Designing a minibinder against a bacterial Roadblock/LC7 domain-containing protein

Target sequence: MFKKILQPLVEETEGGVGAILIGYDGIPIDQYVKPEGGLNLGLVAVELVSALKEVKKAVVLLNLGGLEEVSLKTQSFHILVRTLDENYFVALAINDRGNLGKARYLLSRDRIKILEALS

Starting binder sequence: NKELKKFLKKLFHFFRKILRALKKKIEKKGGNEEEKEIYERIRRILLRLRRFVQELYDEVEEQQ

Here is the predicted structure of the unmutated complex.
Amino acid sequence: MFKKILQPLVEETEGGVGAILIGYDGIPIDQYVKPEGGLNLGLVAVELVSALKEVKKAVVLLNLGGLEEVSLKTQSFHILVRTLDENYFVALAINDRGNLGKARYLLSRDRIKILEALS
Amino acid sequence: NKELKKFLKKLFHFFRKILRALKKKIEKKGGNEEEKEIYERIRRILLRLRRFVQELYDEVEEQQ
């Protein structure tokens, strides 16, 4: 259902390592991760859910509107998180040589496709 | 074939609904640890069934 969207998203993203579709409830839906990428994206996303829920609460409490995007830069990876709706987000991982701007564009393009597949 | 894909989508969402309810039981504070282990076993089974439904959906779509 979702690998047909996630796989091209990862492959077209410069430096793309993987993408995961997951609920804010911490329940994964699907993922595509390059075998040689060196990242357990499933584990990363599940562990990030708690932090993302706290950020989501904080922006509402501060009257900043709804959370749309979080980016996490580590020494080896960039994890771009995009909210799809109240229930779901996509995390796209790129390596340290990837193109973040293109990653944002492609994720924005494919957000609508993923929402349609979920409906 | 359209009806089969629609049914498989409904089944996917049904399993997701059950998985959400089950996660709440597993994460409930003060619960019985033996009971939580049983819930975790059920959860793993449901995740596999949901994945199988996703694979069936893709097989039906590929045949069209």

Every structure and effect described here comes from a computed prediction of the interface, not from a measurement.

1. The first candidate made three replacements in the binder: Arg16His in helix 1, and Leu47Phe and Glu62Asp in helix 2. The predicted effect was positive. Arg16 had formed a salt bridge with target Asp25 and a hydrogen bond with target Tyr88, whereas His16 lay against target Ile27 and Ile29. Leu47 and Glu62 had made no lasting contact, but Phe47 reached target Ile27 and Pro28, and Asp62 paired with target Lys4. Covering nonpolar side chains with rings and adding a charge pair may both have helped, although the credit could not be divided. This candidate became the incumbent, the best design so far and the basis for further replacements.

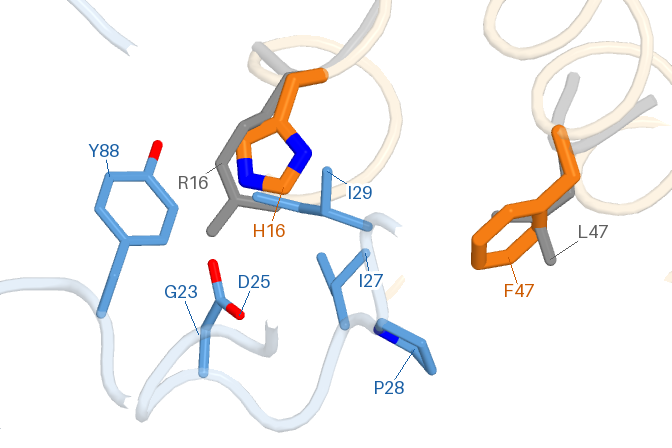
Arg16His and Leu47Phe near target Asp25, Ile27, Pro28, Ile29 and Tyr88, with old side chains in gray, new ones in orange and target residues in blue. The close-ups each come from a single predicted structure, whose polar contacts are dashed; the text counts only contacts that most of the models share.

2. Glu61Tyr, in helix 2, gave a predicted loss. The glutamate had formed a salt bridge with target Lys4, which the tyrosine only grazed. A neutral ring was apparently a poor substitute for a carboxylate beside this positive charge, and Glu61 was retained.

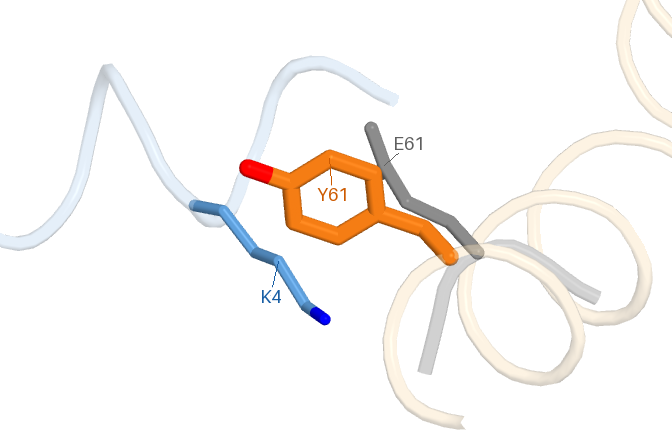
Glu61Tyr beside target Lys4.

3. Leu4Lys in helix 1, Lys28Glu in the loop and Gln54Met in helix 2 were combined, and were predicted to diminish binding greatly. Of the original residues, only Gln54 had engaged the target steadily, touching its Met1 and hydrogen bonding to its Asp30. The candidate could not be placed reliably on the target, so the three effects could not be separated. The incumbent stood.

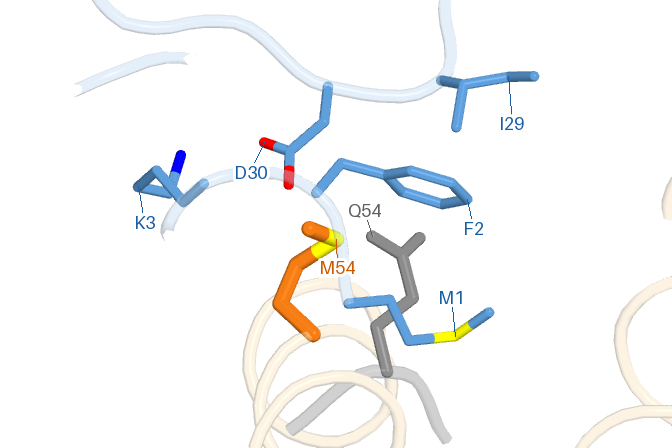
Gln54Met near target Met1, Phe2 and Asp30, with the candidate overlaid on the incumbent's pose.

4. The next candidate carried Lys9Thr and Lys23Gln in helix 1 and Tyr57Asp in helix 2. It produced a large predicted loss and was set aside. Lys9 and Tyr57 had both rested against target Met1, with Lys9 also hydrogen bonding to the backbone of target Glu116 and Ala117. Lys23 had lain along target Gly26 and Ile27. No dependable binding mode emerged, but threonine lacks the reach of lysine, and aspartate offers a methionine little nonpolar surface.

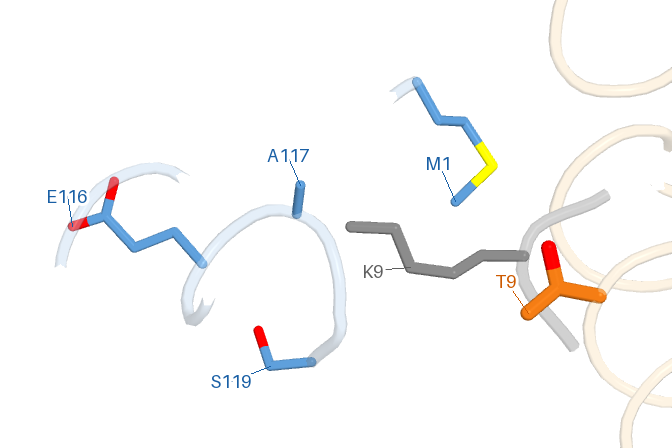
Lys9Thr near target Met1, Glu116 and Ala117, with the candidate overlaid on the incumbent's pose.

5. For Phe12Ile in helix 1, together with Phe47Tyr and Tyr57Trp in helix 2, the predicted effect was strongly negative. The three original rings had covered nonpolar parts of the target: Phe12 met Met1, Phe2 and Ile29, Phe47 met Ile27 and Pro28, and Tyr57 met Met1. The new arrangement was too uncertain to interpret. Although the replacements were fairly conservative, a change in size or shape at any of these sites could have spoiled the fit. None was kept.

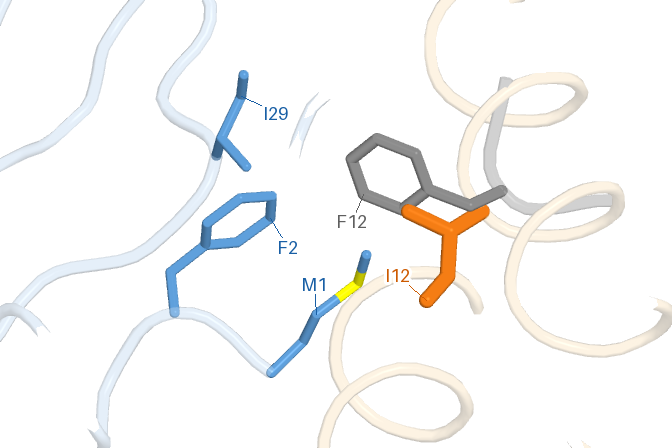
Phe12Ile beside target Met1, Phe2 and Ile29.

6. Lys9Ile and Phe12Arg, both in helix 1, led to a large predicted loss, and the incumbent remained. The model found no convincing way to seat this candidate. Isoleucine cannot donate the side-chain hydrogen bonds that Lys9 had made to the target backbone, while arginine brought a charge to the position facing target Met1, Phe2 and Ile29. Either mismatch might have been enough.

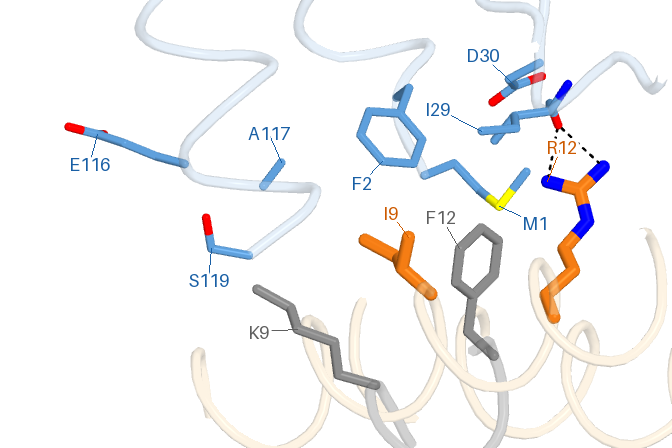
Phe12Arg and Lys9Ile near target Met1, Phe2, Ile29, Glu116 and Ala117.

7. Glu27Asp in helix 1 and Glu40Arg in helix 2 were together predicted to boost binding. Neither position had steady contact with the target before or after, so the contacts did not explain the gain. The binder's more positive net charge, or a change within its helices, may have contributed. Both replacements were carried into the new incumbent.

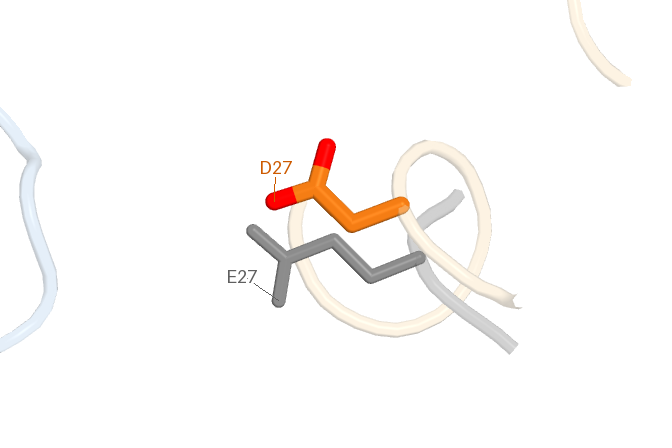
Glu27Asp, with no target residue close enough to be drawn.

8. Leu19Lys in helix 1 was tested with Arg51Ile and Tyr57Ala in helix 2. The predicted effect was strongly negative, and all three were dropped. Leu19 had touched target Ile27, Tyr57 had covered target Met1, and Arg51 had paired with target Asp30 despite lying near the like charge of target Lys3. The candidate's position on the target was unresolved. Giving up two nonpolar contacts and a salt bridge at once was a plausible cause.

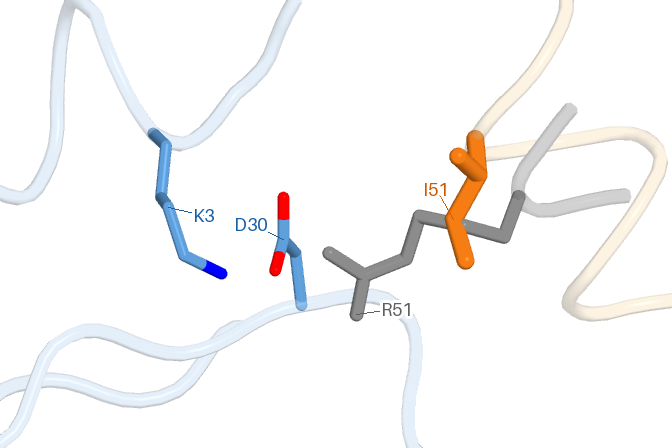
Arg51Ile near target Lys3 and Asp30, with the candidate overlaid on the incumbent's pose.

9. Arg20Gln in helix 1 and Arg50Gln in helix 2 brought a large predicted loss. Arg20 had formed a salt bridge with target Asp25, and Arg50 had hydrogen bonded to the backbone of target Pro28 while lying against target Ile29. With the glutamines, the binder shifted: Gln20 merely brushed target residues 85 to 87, and Gln50 bonded to target Tyr88. Binder His16 left target Ile27 and Ile29 for Tyr88 and Leu118, and binder Lys9 lost its bond to target Glu116. One or both arginines probably helped hold the helices in register, and both stayed.

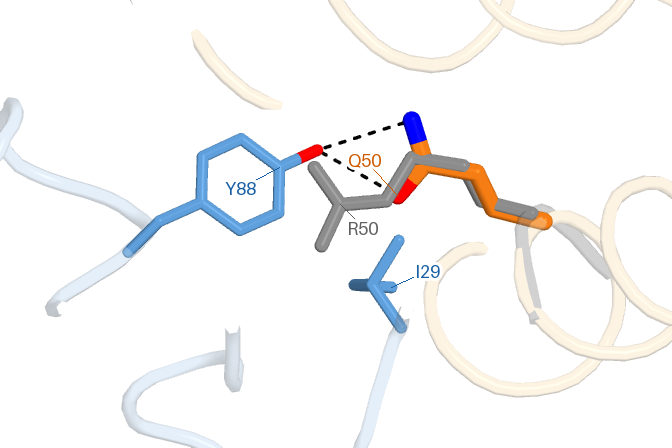
Arg50Gln near target Ile29 and Tyr88, with the incumbent overlaid on the candidate's pose.

10. His16Tyr, in helix 1, was predicted to diminish binding. Tyrosine preserved the histidine's contacts with target Ile27 and Ile29, reached target Tyr88 and added a hydrogen bond to target Asp25. The contacts alone therefore did not account for the loss. The larger ring may have fitted less comfortably, and His16 was retained.

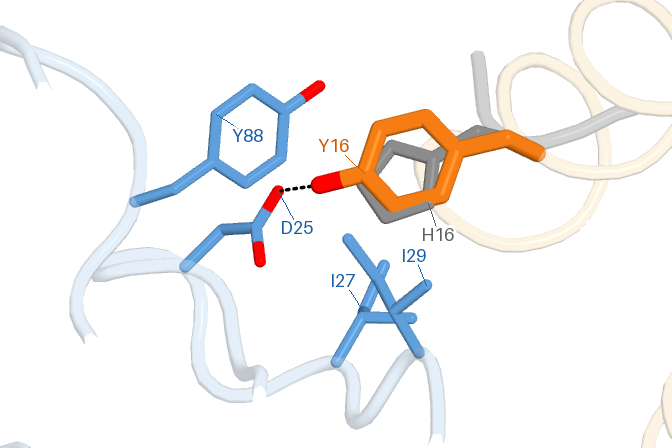
His16Tyr among target Asp25, Ile27, Ile29 and Tyr88.

11. With Lys23Arg, in helix 1, the predicted effect was negative. Lysine had stretched along target Asp25, Gly26 and Ile27. Arginine still touched the last two but met Asp25 through a hydrogen bond to its backbone. Since the charge was unchanged, this target loop may have preferred the slimmer shape of lysine, which stayed in place.

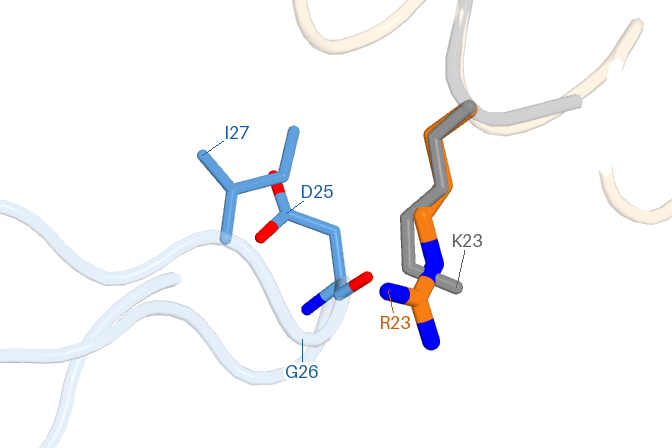
Lys23Arg beside target Asp25, Gly26 and Ile27.

12. Three helix 1 replacements, Lys6Arg, His13Gln and His16Asn, gave a large predicted loss and were discarded. Position 6 remained clear of the target, and Gln13 preserved the hydrogen bond from His13 to the backbone of target Leu118. Asn16, however, gave up target Ile27 and Ile29 and only skimmed target Tyr88. Binder Gln54 also lost contact with target Phe2. The small, polar asparagine was the likeliest cause, though it was not tested alone.

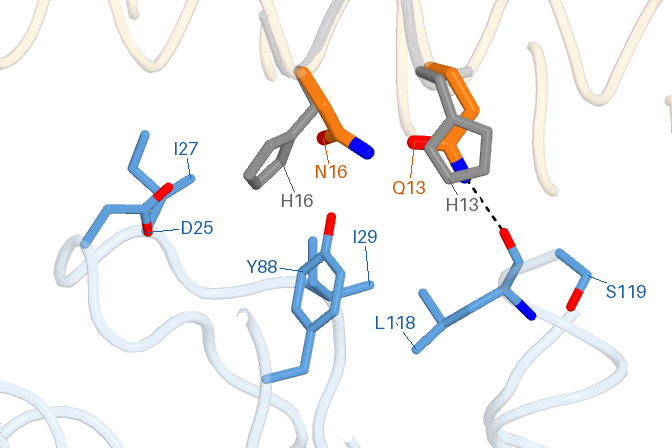
His16Asn and His13Gln near target Ile27, Ile29, Tyr88 and Leu118.

13. Arg20Tyr, in helix 1, resulted in a predicted loss. The ring settled against target Asp25 and Ile27 but could not reproduce the arginine's salt bridge to Asp25. As with the earlier glutamine, the result suggested that a positive charge suited this position near the acidic target loop. Arg20 was kept.

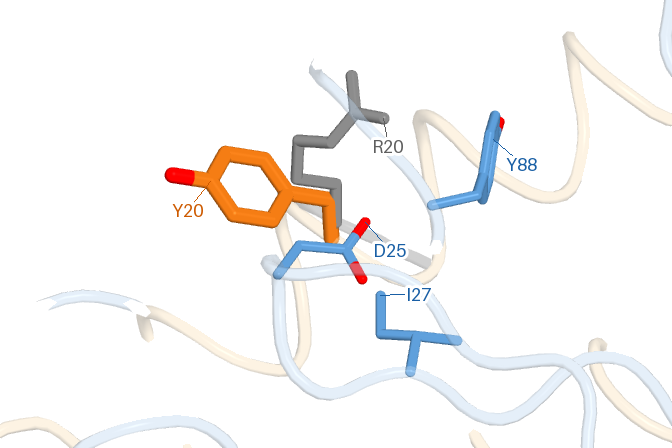
Arg20Tyr near target Asp25, Ile27 and Tyr88.

14. Gln54Met, in helix 2, was tried alone and yielded a predicted gain. Methionine maintained the glutamine's contacts with target Met1 and Phe2 while giving up its hydrogen bond to target Asp30. A flexible nonpolar side chain seemed to suit these two hydrophobic residues well enough to outweigh the lost bond. The candidate became the incumbent, and its result suggested that Gln54Met was not by itself responsible for the loss in candidate 3.

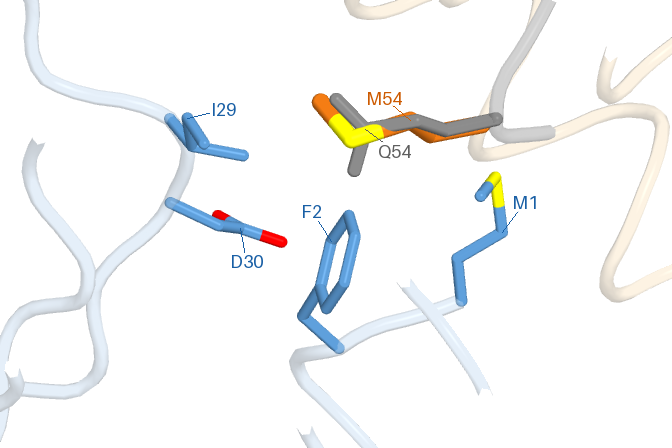
Gln54Met among target Met1, Phe2, Ile29 and Asp30.

15. Lys28Glu, in the loop, was also tried alone, and its predicted effect was essentially neutral. Neither side chain engaged the target, although binder Lys23 lost its contact with target Gly26. The incumbent was unchanged. Leu4Lys now looked the most likely cause of the loss in candidate 3, perhaps by disturbing the binder's own fold, but it was never isolated and the incumbent had changed since then.

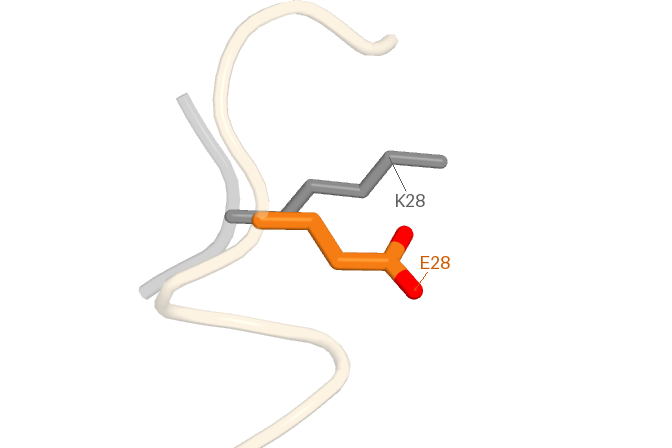
Lys28Glu, with no target residue within drawing range.

16. Leu19Ile in helix 1 and Arg50Lys in helix 2 were predicted to diminish binding sharply. Ile19 made fuller contact with target Ile27 than the leucine had. Arg50, however, had hydrogen bonded to the backbone of both target Pro28 and Ile29 and had rested against Ile29, whereas Lys50 kept only the bond to Pro28. Binder Lys23 also slipped away from target Asp25 and Gly26. The broad guanidinium group of arginine can bridge neighboring carbonyls, so its removal may explain the loss, although Ile19 could have contributed. Neither replacement was adopted.

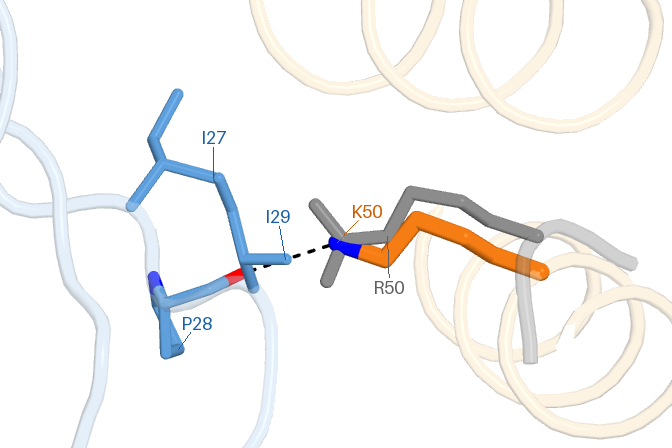
Arg50Lys beside target Ile27, Pro28 and Ile29.

17. Glu55Asp, in helix 2, left predicted binding about the same. Neither acid made steady contact with the target. Nearby, binder Arg51 gained a salt bridge with target Asp30 but also approached target Lys3, so attraction and repulsion may have offset each other. Glu55 remained.

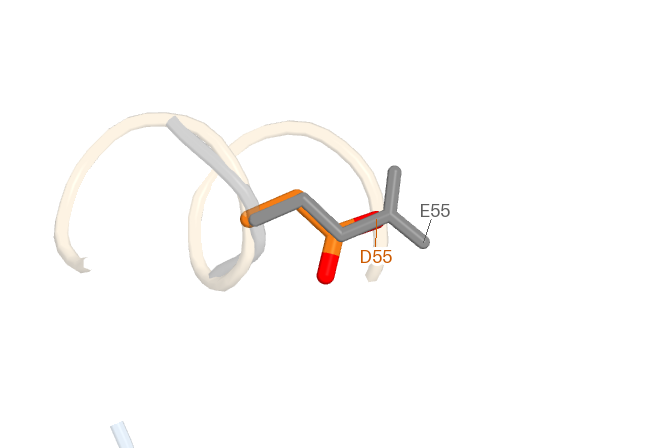
Glu55Asp, with no target residue near enough to appear.

18. Phe12Trp in helix 1 was combined with Asp58Pro and Glu61Leu in helix 2, for a large predicted loss. Phe12 had fitted against target Met1, Phe2 and Ile29. Asp58 had hydrogen bonded to the backbone of target Met1 and touched target Lys4, the salt bridge partner of Glu61. No trustworthy structure of the complex was obtained. Tryptophan may have been too bulky, proline tends to disrupt helices, and two negative charges near target Lys4 were gone. The incumbent stood.

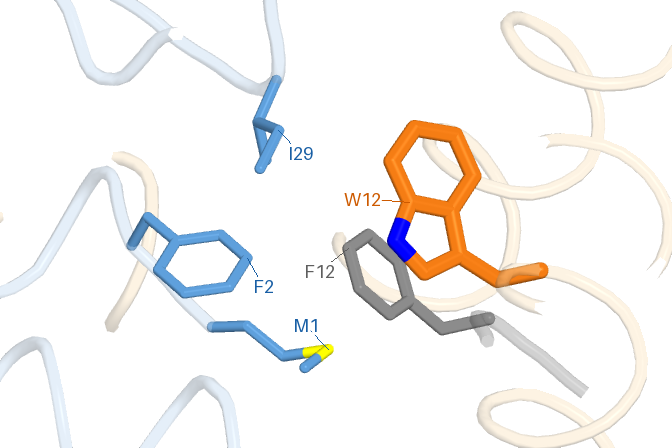
Phe12Trp near target Met1, Phe2 and Ile29, with the candidate overlaid on the incumbent's pose.

19. His16Asp in helix 1, with Met54Asp and Asp62Gln in helix 2, had a strongly negative predicted effect and was not carried forward. His16 had covered target Ile27 and Ile29, Met54 had covered target Met1 and Phe2, and Asp62 had paired with target Lys4. The candidate's placement was again uncertain. Putting carboxylates at two hydrophobic contacts was probably costly, as may have been the removal of the charge at position 62.

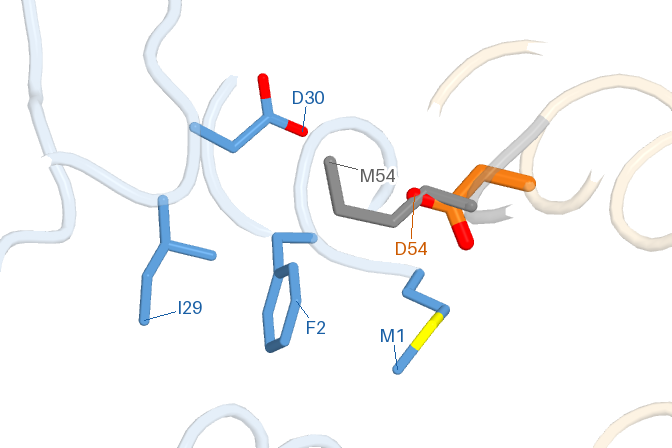
Met54Asp near target Met1, Phe2, Ile29 and Asp30, with the candidate overlaid on the incumbent's pose.

The best design overall was candidate 14, which carried Arg16His, Glu27Asp, Glu40Arg, Leu47Phe, Gln54Met and Glu62Asp. It showed a large predicted gain over the starting binder, and its interface was modelled with confidence.

Final binder sequence: NKELKKFLKKLFHFFHKILRALKKKIDKKGGNEEEKEIYRRIRRILFRLRRFVMELYDEVEDQQ

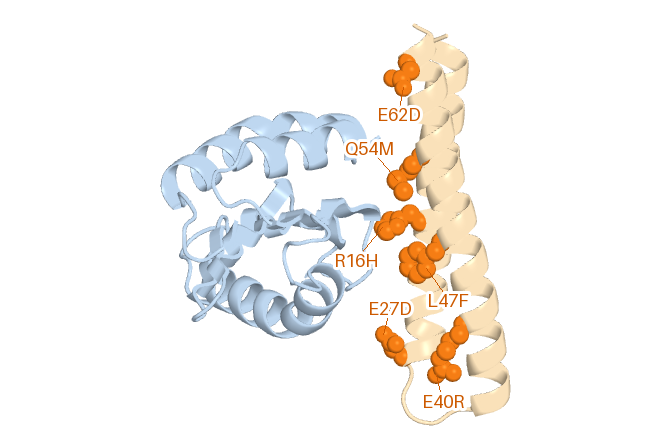
The final complex, with the target in pale blue, the binder in pale orange and the side chains that differ from the start as orange spheres.

The predictions favored a binder that covered two nonpolar patches on the target. Around target Met1 and Phe2, they favored the aromatic Phe12 and Tyr57 and the flexible Met54, which was the only replacement to give a gain alone. Around target Ile27 and Ile29, they favored a compact ring at binder position 16, histidine rather than tyrosine, alongside Phe47 and the edge of the same patch reached by Phe12.

Polar binder residues bordered these patches. Lys9 and His13 hydrogen bonded to the backbone of target residues 116 to 118, and Arg50 to that of target Pro28 and Ile29. Lysine was preferred to arginine at position 23, along the target's Asp25 loop. Arginine was preferred at position 20, although in the final model it lay against target Ile27 without its earlier salt bridge. The acidic Asp58, Glu61 and Asp62 gathered around target Lys4, with Asp58 also bonding to the backbone of target Met1.

The predictions disfavored tyrosine at binder positions 16, 20 and 61. With less certainty, because the replacements came in groups, they also argued against altering Lys9, Phe12, Arg50 or Tyr57, and against placing charges on the nonpolar patches. Added hydrogen bonds and conserved charge were no guarantee of a predicted gain, and the favored side chains generally matched both the shape and the polarity of the target surface they faced.